Q: What surface does the binder cover on this target, an elongation factor EFG domain-containing protein from Endopterygota?

Target sequence: MLEEAGLVLLEPIMQLEIVTPELHSASVIGDLGRRRAEIQEITLRKSDKIIRSLTPLSELLGYATKLRILTSGTGNFSLEFDSYRRMTCSDEQEAIRNITGF

Starting minibinder: SPRFRILFQSDGNIILIMQDGDSRHEMLFEDDDDDELSISPSEPEPDENGRRIIRVTISRSNGDTASLIFPEDKVSAIEKDDDGNVTIFKN

Predicted structure:
Amino acid sequence: MLEEAGLVLLEPIMQLEIVTPELHSASVIGDLGRRRAEIQEITLRKSDKIIRSLTPLSELLGYATKLRILTSGTGNFSLEFDSYRRMTCSDEQEAIRNITGF
Amino acid sequence: SPRFRILFQSDGNIILIMQDGDSRHEMLFEDDDDDELSISPSEPEPDENGRRIIRVTISRSNGDTASLIFPEDKVSAIEKDDDGNVTIFKN
């Protein structure tokens, strides 16, 4: 009988950089809030807002399409791997429960 | 660090696969219209802070882009196959 409690689930965290005209920046920031994003920096370059965040890769499924909608085709983004982070406590507890045969 | 593959799917979408040992994570880059997608790795270039990077750009024919950034010193090779798929090999 396995009583394993050492399973740790990790998720990749991405450095996400978004370039968008300022008029769309509030919509982009609001959407990031729904994605467990941690906004690191917002700067202005000429007429564009540059939004940098740390965002779990799992939250970025279909992000290219969403950003296009939010910015009317004027936004773009880039991704760089940052690190692994432990999954939330509830996600971790559910995974452990499934393994131990609750 | 993880290995990345960027693959065309049969429906025209692109899937990013990040593989790190036994762990596999995926991101779908969806094509919601008739635009063709392409994948274009760059030569090494400086970023805005002077750090040497390789940029792999996913582009639509209408001009939309998304990019994947890799520090040059973390990449041992980049291969593009005949189907346009890209594999990034880590050091």
């Amino acid at each position: 009988m396995l009583e394993e409690a050492g399973l740790v689930l990790l998720e990749p965290i991405m450095q996400l950089e978004i370039v968008t005209p300022e008029l769309h920046s509030a919509s982009v920031i609001g959407d990031l809030g729904r994605r467990r994003a941690e906004i690191q920096e917002i700067t202005l370059r000429k007429s564009d807002k540059i939004i940098r965040s740390l965002t779990p890769l799992s939250e970025l499924l279909g992000y290219a399409t969403k950003l296009r909608i939010l910015t009317s085709g004027t936004g773009n983004f880039s991704l760089e791997f940052d690190s692994y982070r432990r999954m939330t406590c509830s996600d971790e507890q559910e995974a452990i429960r499934n393994i131990t045969g609750f | 660090s993880p290995r990345f593959r960027i693959l065309f799917q049969s429906d025209g979408n692109i899937i990013l696969i990040m593989q790190d040992g036994d762990s596999r994570h995926e991101m779908l880059f969806e094509d919601d219209d008739d635009d063709e997608l392409s994948i274009s790795p760059s030569e090494p270039e400086p970023d805005e802070n002077g750090r040497r990077i390789i940029r792999v750009t996913i582009s639509r024919s209408n001009g939309d882009t998304a990019s994947l950034i890799f520090p040059e010193d973390k990449v041992s090779a980049i291969e593009k196959d005949d189907d346009g798929n890209v594999t990034i090999f880590k050091n």

A: It covers the target strand running from N76 to F81 and the neighbouring helix that carries L57, L60, A64 and R68. Target P12, Y84, R45 and R52 also lie within its reach. All structures and binding effects here are predicted by computer, not measured in a laboratory.

Q: Call the best design so far the template. What does the replacement M27I do to it?

A: It is predicted to be harmful. M27, in the binder's third strand, lies against target L57, L60, F77 and L79. Isoleucine keeps only the helix leucines, probably because its shorter, branched side chain cannot span the gap to the target strand.

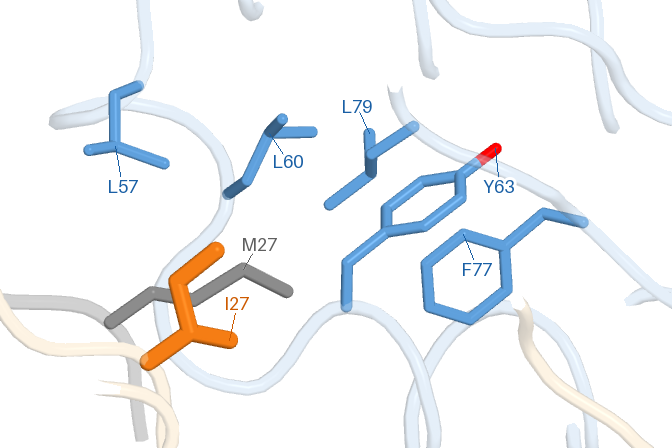
M27I beside target L57, L60, F77 and L79, with the old side chain gray, the new one orange and the target's residues blue. In every panel, a dashed line is a polar contact in that particular model; the text goes by what most predictions agree on, which may be fewer bonds.

Q: And F4L/M27I/L68K?

A: The modelled interface deteriorates badly, leaving no reliable pose. In the template, binder F4 grazes target F81 and binder L68 rests on target L79. Lysine would bring charge to that nonpolar contact, but it shares any blame with F4L and M27I.

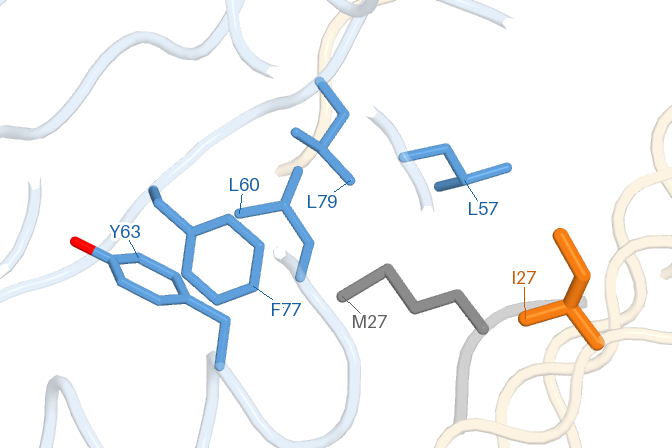
M27I with target L57, L60, F77 and L79.

Q: What about M18I/T65E/A66E?

A: This mutant is expected to be a much weaker binder, and its placement is uncertain. Binder M18 normally nestles among target P12, F81 and Y84, while binder T65 and A66 sit near target F77. Glutamates may suit that aromatic neighbourhood poorly, though no single replacement is isolated.

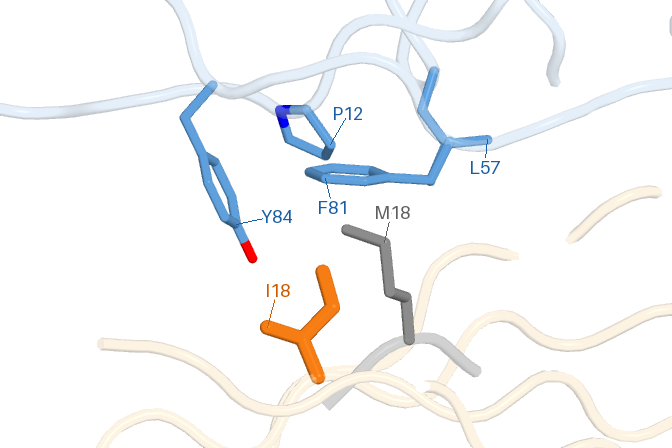
M18I with target P12, L57, F81 and Y84.

Q: What does A66T do alone?

A: It is predicted to be very harmful, with no trustworthy pose. A66 belongs to the binder's sixth strand, which pairs with the target's strand, and its methyl group touches target F77. Threonine may be too bulky for so close a fit.

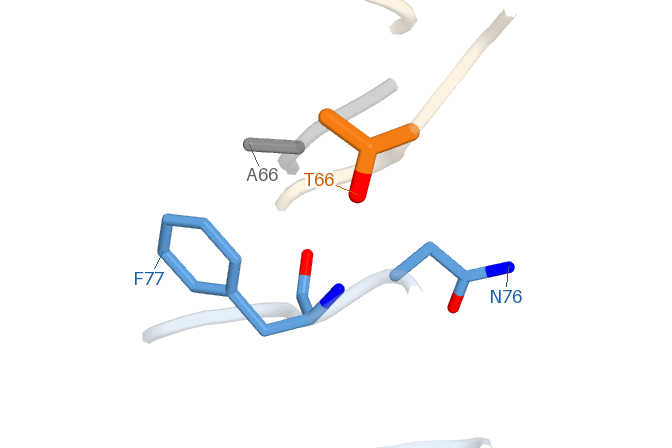
A66T with target N76 and F77.

Q: How does F29L fare?

A: The modelled interface deteriorates sharply, and the binder finds no dependable position. F29, in its third strand, contacts target A64 and F77. Leucine is also hydrophobic, so the ring's size or flat shape probably matters.

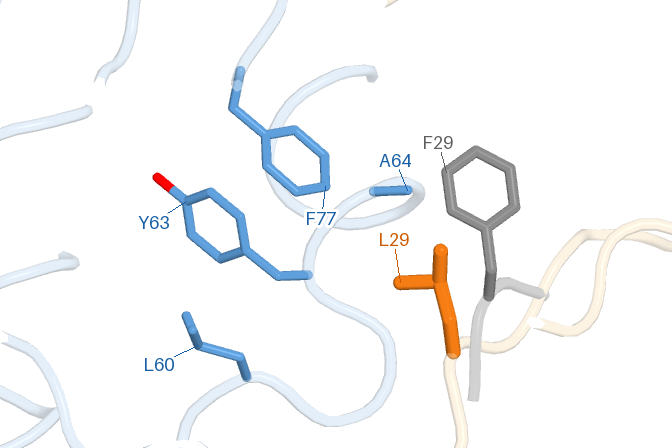
F29L with target L60, Y63, A64 and F77.

Q: What happens with N62D?

A: The modelled interface improves, and this mutant becomes the template. Neither asparagine nor aspartate in this binder loop touches the target consistently, and binder F29 loses its contact with target A64. The contacts leave the gain unexplained.

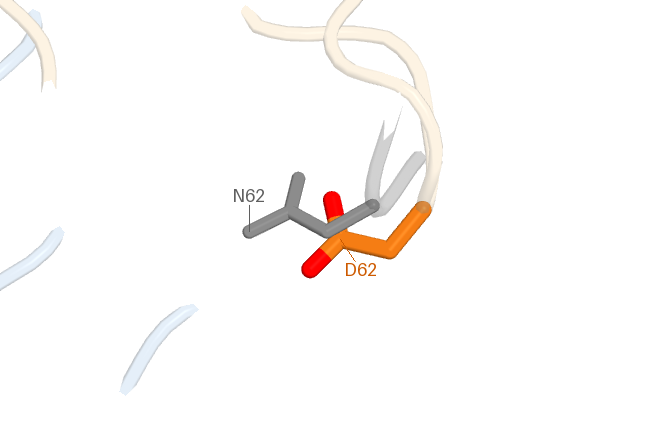
N62D, with no target residue close enough to be drawn.

Q: What about R60F?

A: The mutant is expected to be a weaker binder, so it is set aside. R60, in the binder's fifth strand, puts a positive charge near target R68. Phenylalanine removes that charge and leans on target A64 and R68. Binder D62 gains a salt bridge to R68 and binder D64 meets target G73, while binder P71 leaves target E80. These mostly attractive changes do not account for the result.

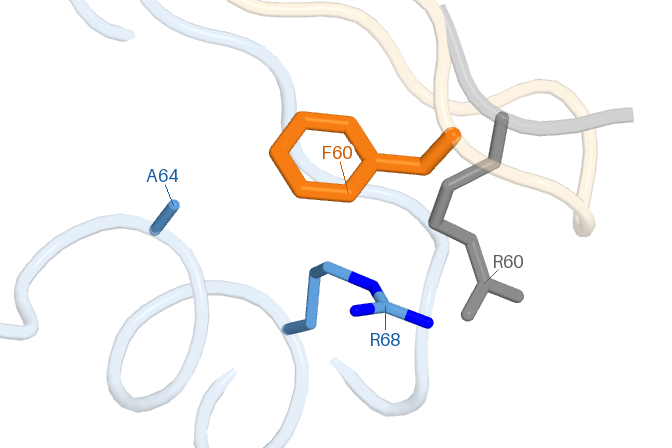
R60F with target A64 and R68.

Q: And S23I?

A: It is predicted to be very harmful. The binder adopts a different pose, although neither side chain at this third-strand position has a lasting target contact. The effect is presumably indirect.

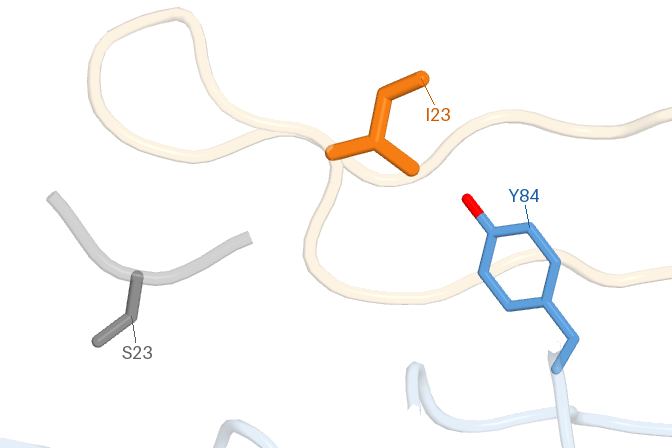
S23I with target Y84.

Q: What about its neighbour, R24I?

A: The modelled interface deteriorates greatly. The pose shifts, yet neither arginine nor isoleucine steadily engages the target, so the contacts offer no reason.

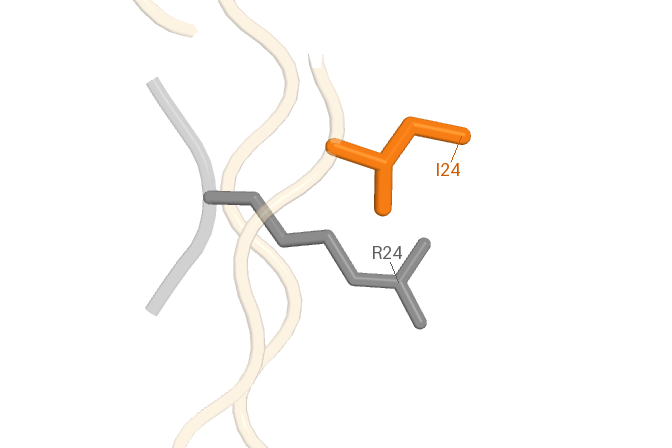
R24I, with no target residue near enough to show.

Q: How does R51M/R55L/S67K fare?

A: A much weaker binder is expected, with no convincing pose. In the template, binder R51 forms a salt bridge with target E80, and binder R55 brushes target S78. Binder S67 also touches S78, and its backbone hydrogen-bonds to target F77 and L79. Losing the bridge or crowding the paired strands could each contribute.

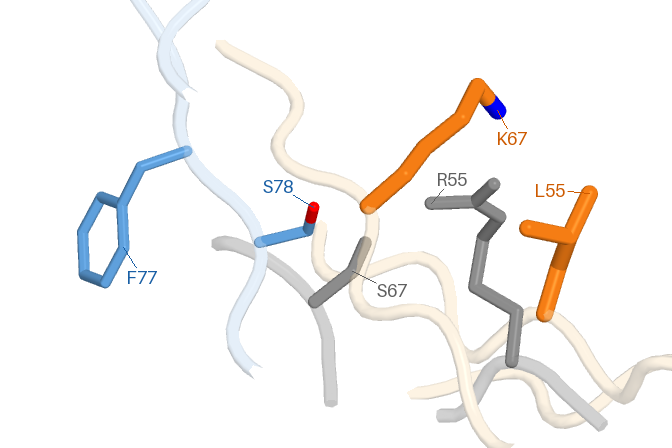
S67K and R55L with target F77 and S78.

Q: What does I69L do?

A: It is predicted to be severely harmful, leaving the pose unresolved. Binder I69 lies against target S78 and E80 and bonds backbone to backbone with target L79. Leucine is the same size but branches farther out, so it may fit less well and favor a strand less.

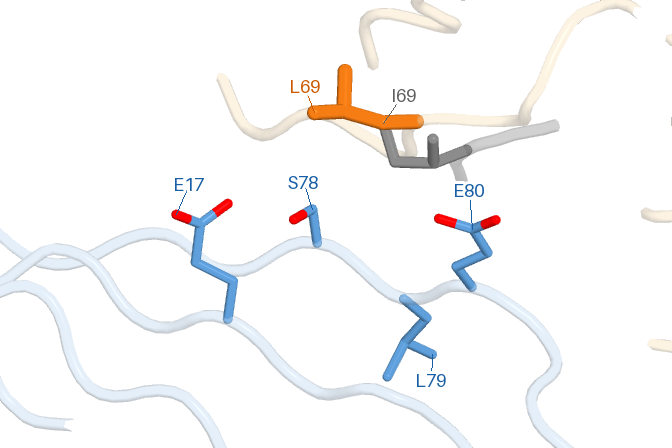
I69L with target E17, S78, L79 and E80.

Q: And P2Q/R24I/D64S?

A: The modelled interface improves, making this the new template. Binder Q2 touches target F81 as proline did, and I24 still has no steady contact. Binder S64 skims target G73, G75 and N76, where aspartate grazed only N76. Binder T65 gains a backbone hydrogen bond to N76, while binder F4 and P71 lose contact with target F81 and E80. No replacement can take the credit alone, but R24I, damaging by itself, is tolerated in this company.

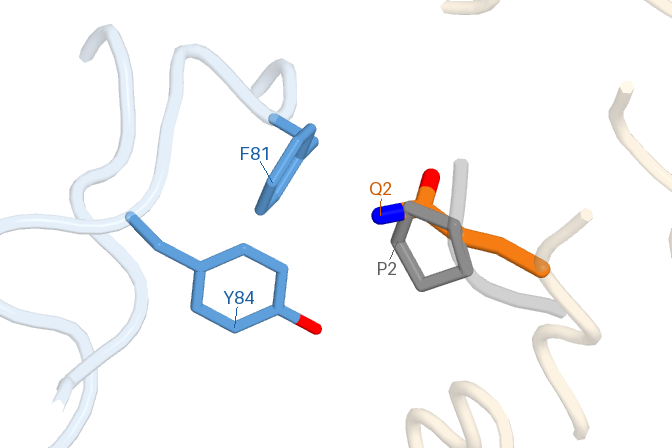
P2Q with target F81 and Y84.

Q: What about Q2P/S64D/S67T?

A: The mutant is expected to be a far weaker binder, with no credible placement. Threonine adds a branch at binder position 67, amid the strand pairing with target F77 and L79. However, restoring P2 and D64 also recreates the unfavorable R24I mutant, so S67T cannot be singled out.

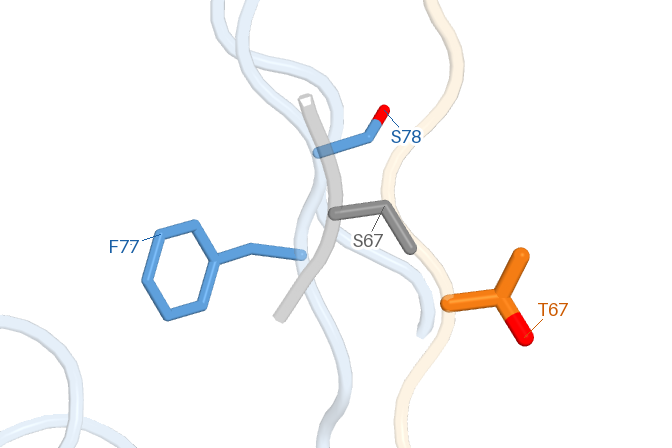
S67T with target F77 and S78.

Q: What does Q2Y do?

A: It is predicted to be harmful. Tyrosine in the binder's first strand meets target F81 just as glutamine does. The ring earns no new partner, and the contacts do not explain the loss.

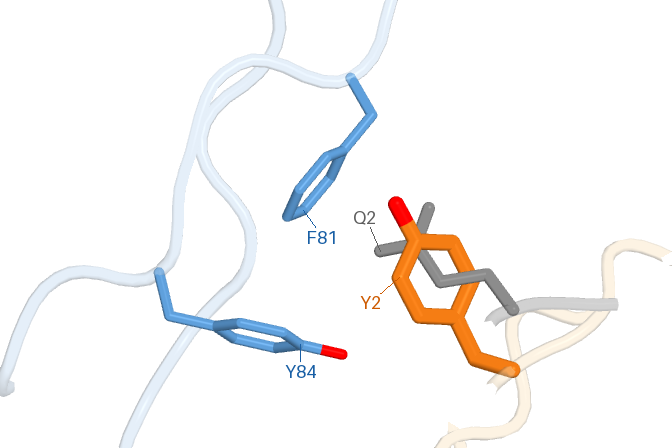
Q2Y with target F81 and Y84.

Q: How does R60F fare on the present template?

A: The modelled interface improves, and the replacement is kept. Binder R60 presses against the like-charged target R68, whereas phenylalanine settles on target A64 and R68 without that repulsion. The backbone of binder E30 also gains a hydrogen bond to R68. Since R60F was unfavorable earlier, its value apparently depends on the background supplied by P2Q/R24I/D64S.

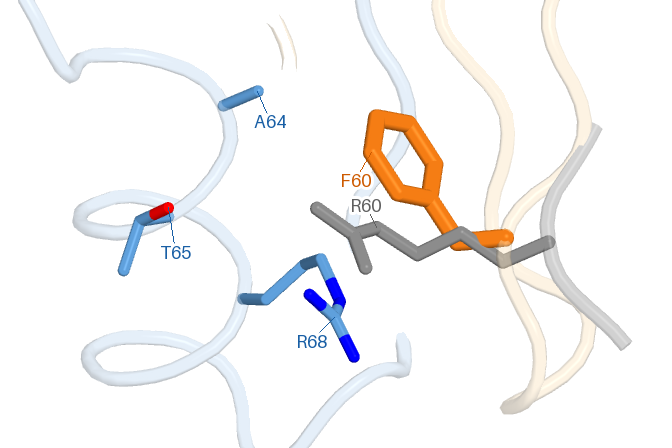
R60F with target A64, T65 and R68.

Q: And F4Y/D31A/E48D?

A: The combination is predicted to be harmless but no real help, so the template stays. Binder Y4 grazes target F81 as before, and A31 gives up a faint contact with target R68. The shorter binder D48 keeps the salt bridge to target R45 and loses that to R52, but escapes the like charge of target E17. Elsewhere, binder D35 pairs with R68, binder Q2 leaves F81, and binder M18 trades target F81 and Y84 for M14. Gains and losses may cancel.

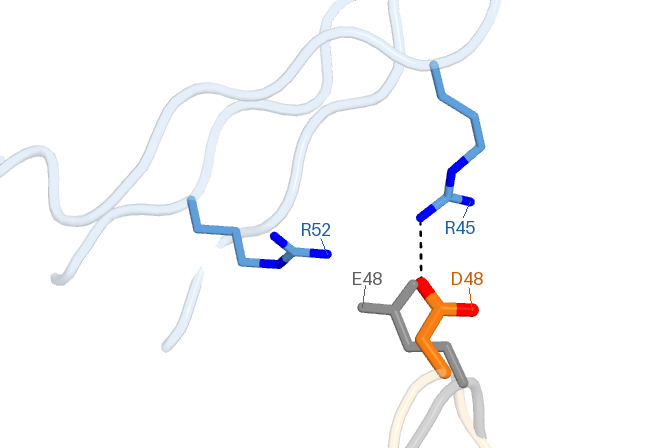
E48D with target R45 and R52.

Q: What about M18K?

A: The modelled interface deteriorates heavily. Methionine in the binder's second strand contacts target P12, F81 and Y84, but lysine holds none of them, probably because its charge prefers water. Binder D20 also loses its hydrogen bond and packing with Y84, and binder Q2 leaves F81. Binder F29 regains target A64, evidently too little to compensate.

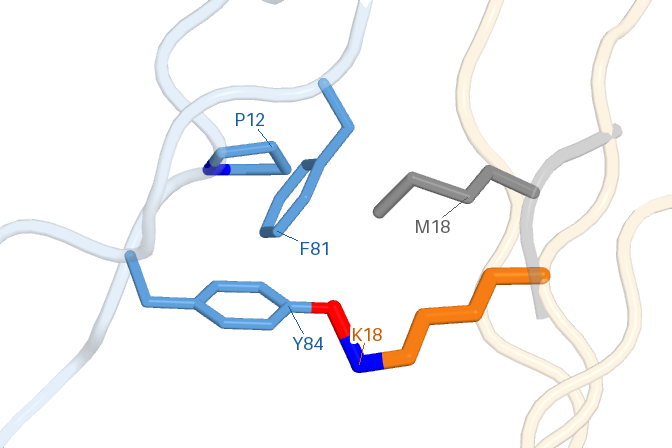
M18K with target P12, F81 and Y84.

Q: What does D62N/T65S/I69T do?

A: A weaker binder is expected. In this template, binder D62 forms a salt bridge with target R68; asparagine instead hydrogen-bonds to the backbone of target G73. Binder S65 keeps its backbone bonds but loses threonine's additional hydrogen bond to target N76. Binder T69 stays paired with target L79 and hydrogen-bonds to target E80, but gives up isoleucine's packing, and binder S67 comes off target S78. The new polar contacts seem a poor exchange, though the individual costs are unknown.

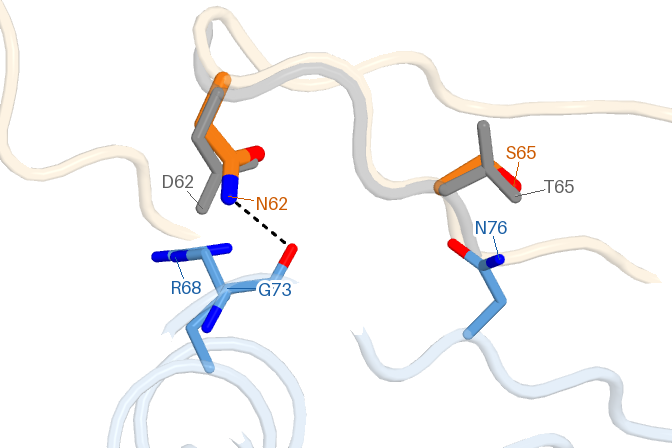
T65S and D62N with target R68, G73 and N76.

Q: And A66L?

A: It is predicted to be very harmful. Leucine reaches target L79 as well as F77, but binder M27 loses both and gains target L61. Binder L28 and E30 make new backbone bonds to target G62 and T65. Together with A66T, this suggests that extra bulk here disturbs the surrounding fit.

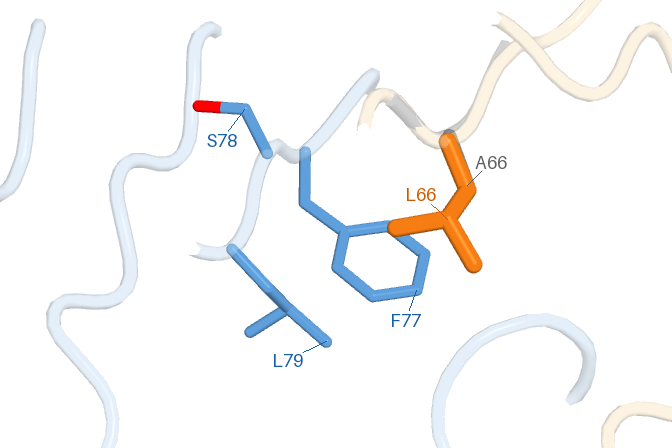
A66L with target F77, S78 and L79.

Q: Which design is best overall?

A: It is the template carrying P2Q/R24I/R60F/N62D/D64S. Its interface is confidently modelled, and it is expected to be a much stronger binder than the starting design.

Final sequence: SQRFRILFQSDGNIILIMQDGDSIHEMLFEDDDDDELSISPSEPEPDENGRRIIRVTISFSDGSTASLIFPEDKVSAIEKDDDGNVTIFKN

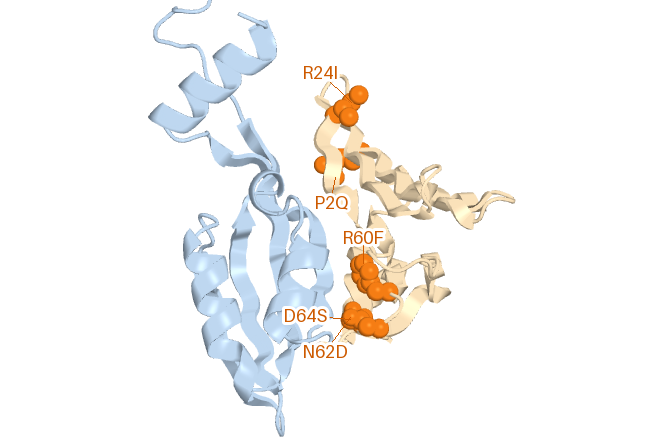
The whole final complex, with the target pale blue, the binder pale orange and side chains that differ from the start as orange spheres.

Q: What does this target want from a binder?

A: The predictions favor a strand, binder positions 65 to 69, paired with target N76 to L79, with a small alanine at 66 and isoleucine at 69. Beside it, they favor flexible, nonpolar methionines: binder M27 spanning target L57, L60, F77 and L79, and binder M18 against target P12, F81 and Y84. Binder F29 supplies a ring against target F77.

Around the rim, the best model pairs binder D20 with target Y84, binder E48 with target R45 and R52, and binder R51 with target E80. Near target R68 it favors an acidic binder D62 and an aromatic binder F60, the latter only in a suitable background.

The predictions argue against bulk at binder position 66, lysine at 18, isoleucine at 23 or 27, and leucine at 29 or 69. Even conservative replacements can be costly, and one that is unfavorable in one template may suit another.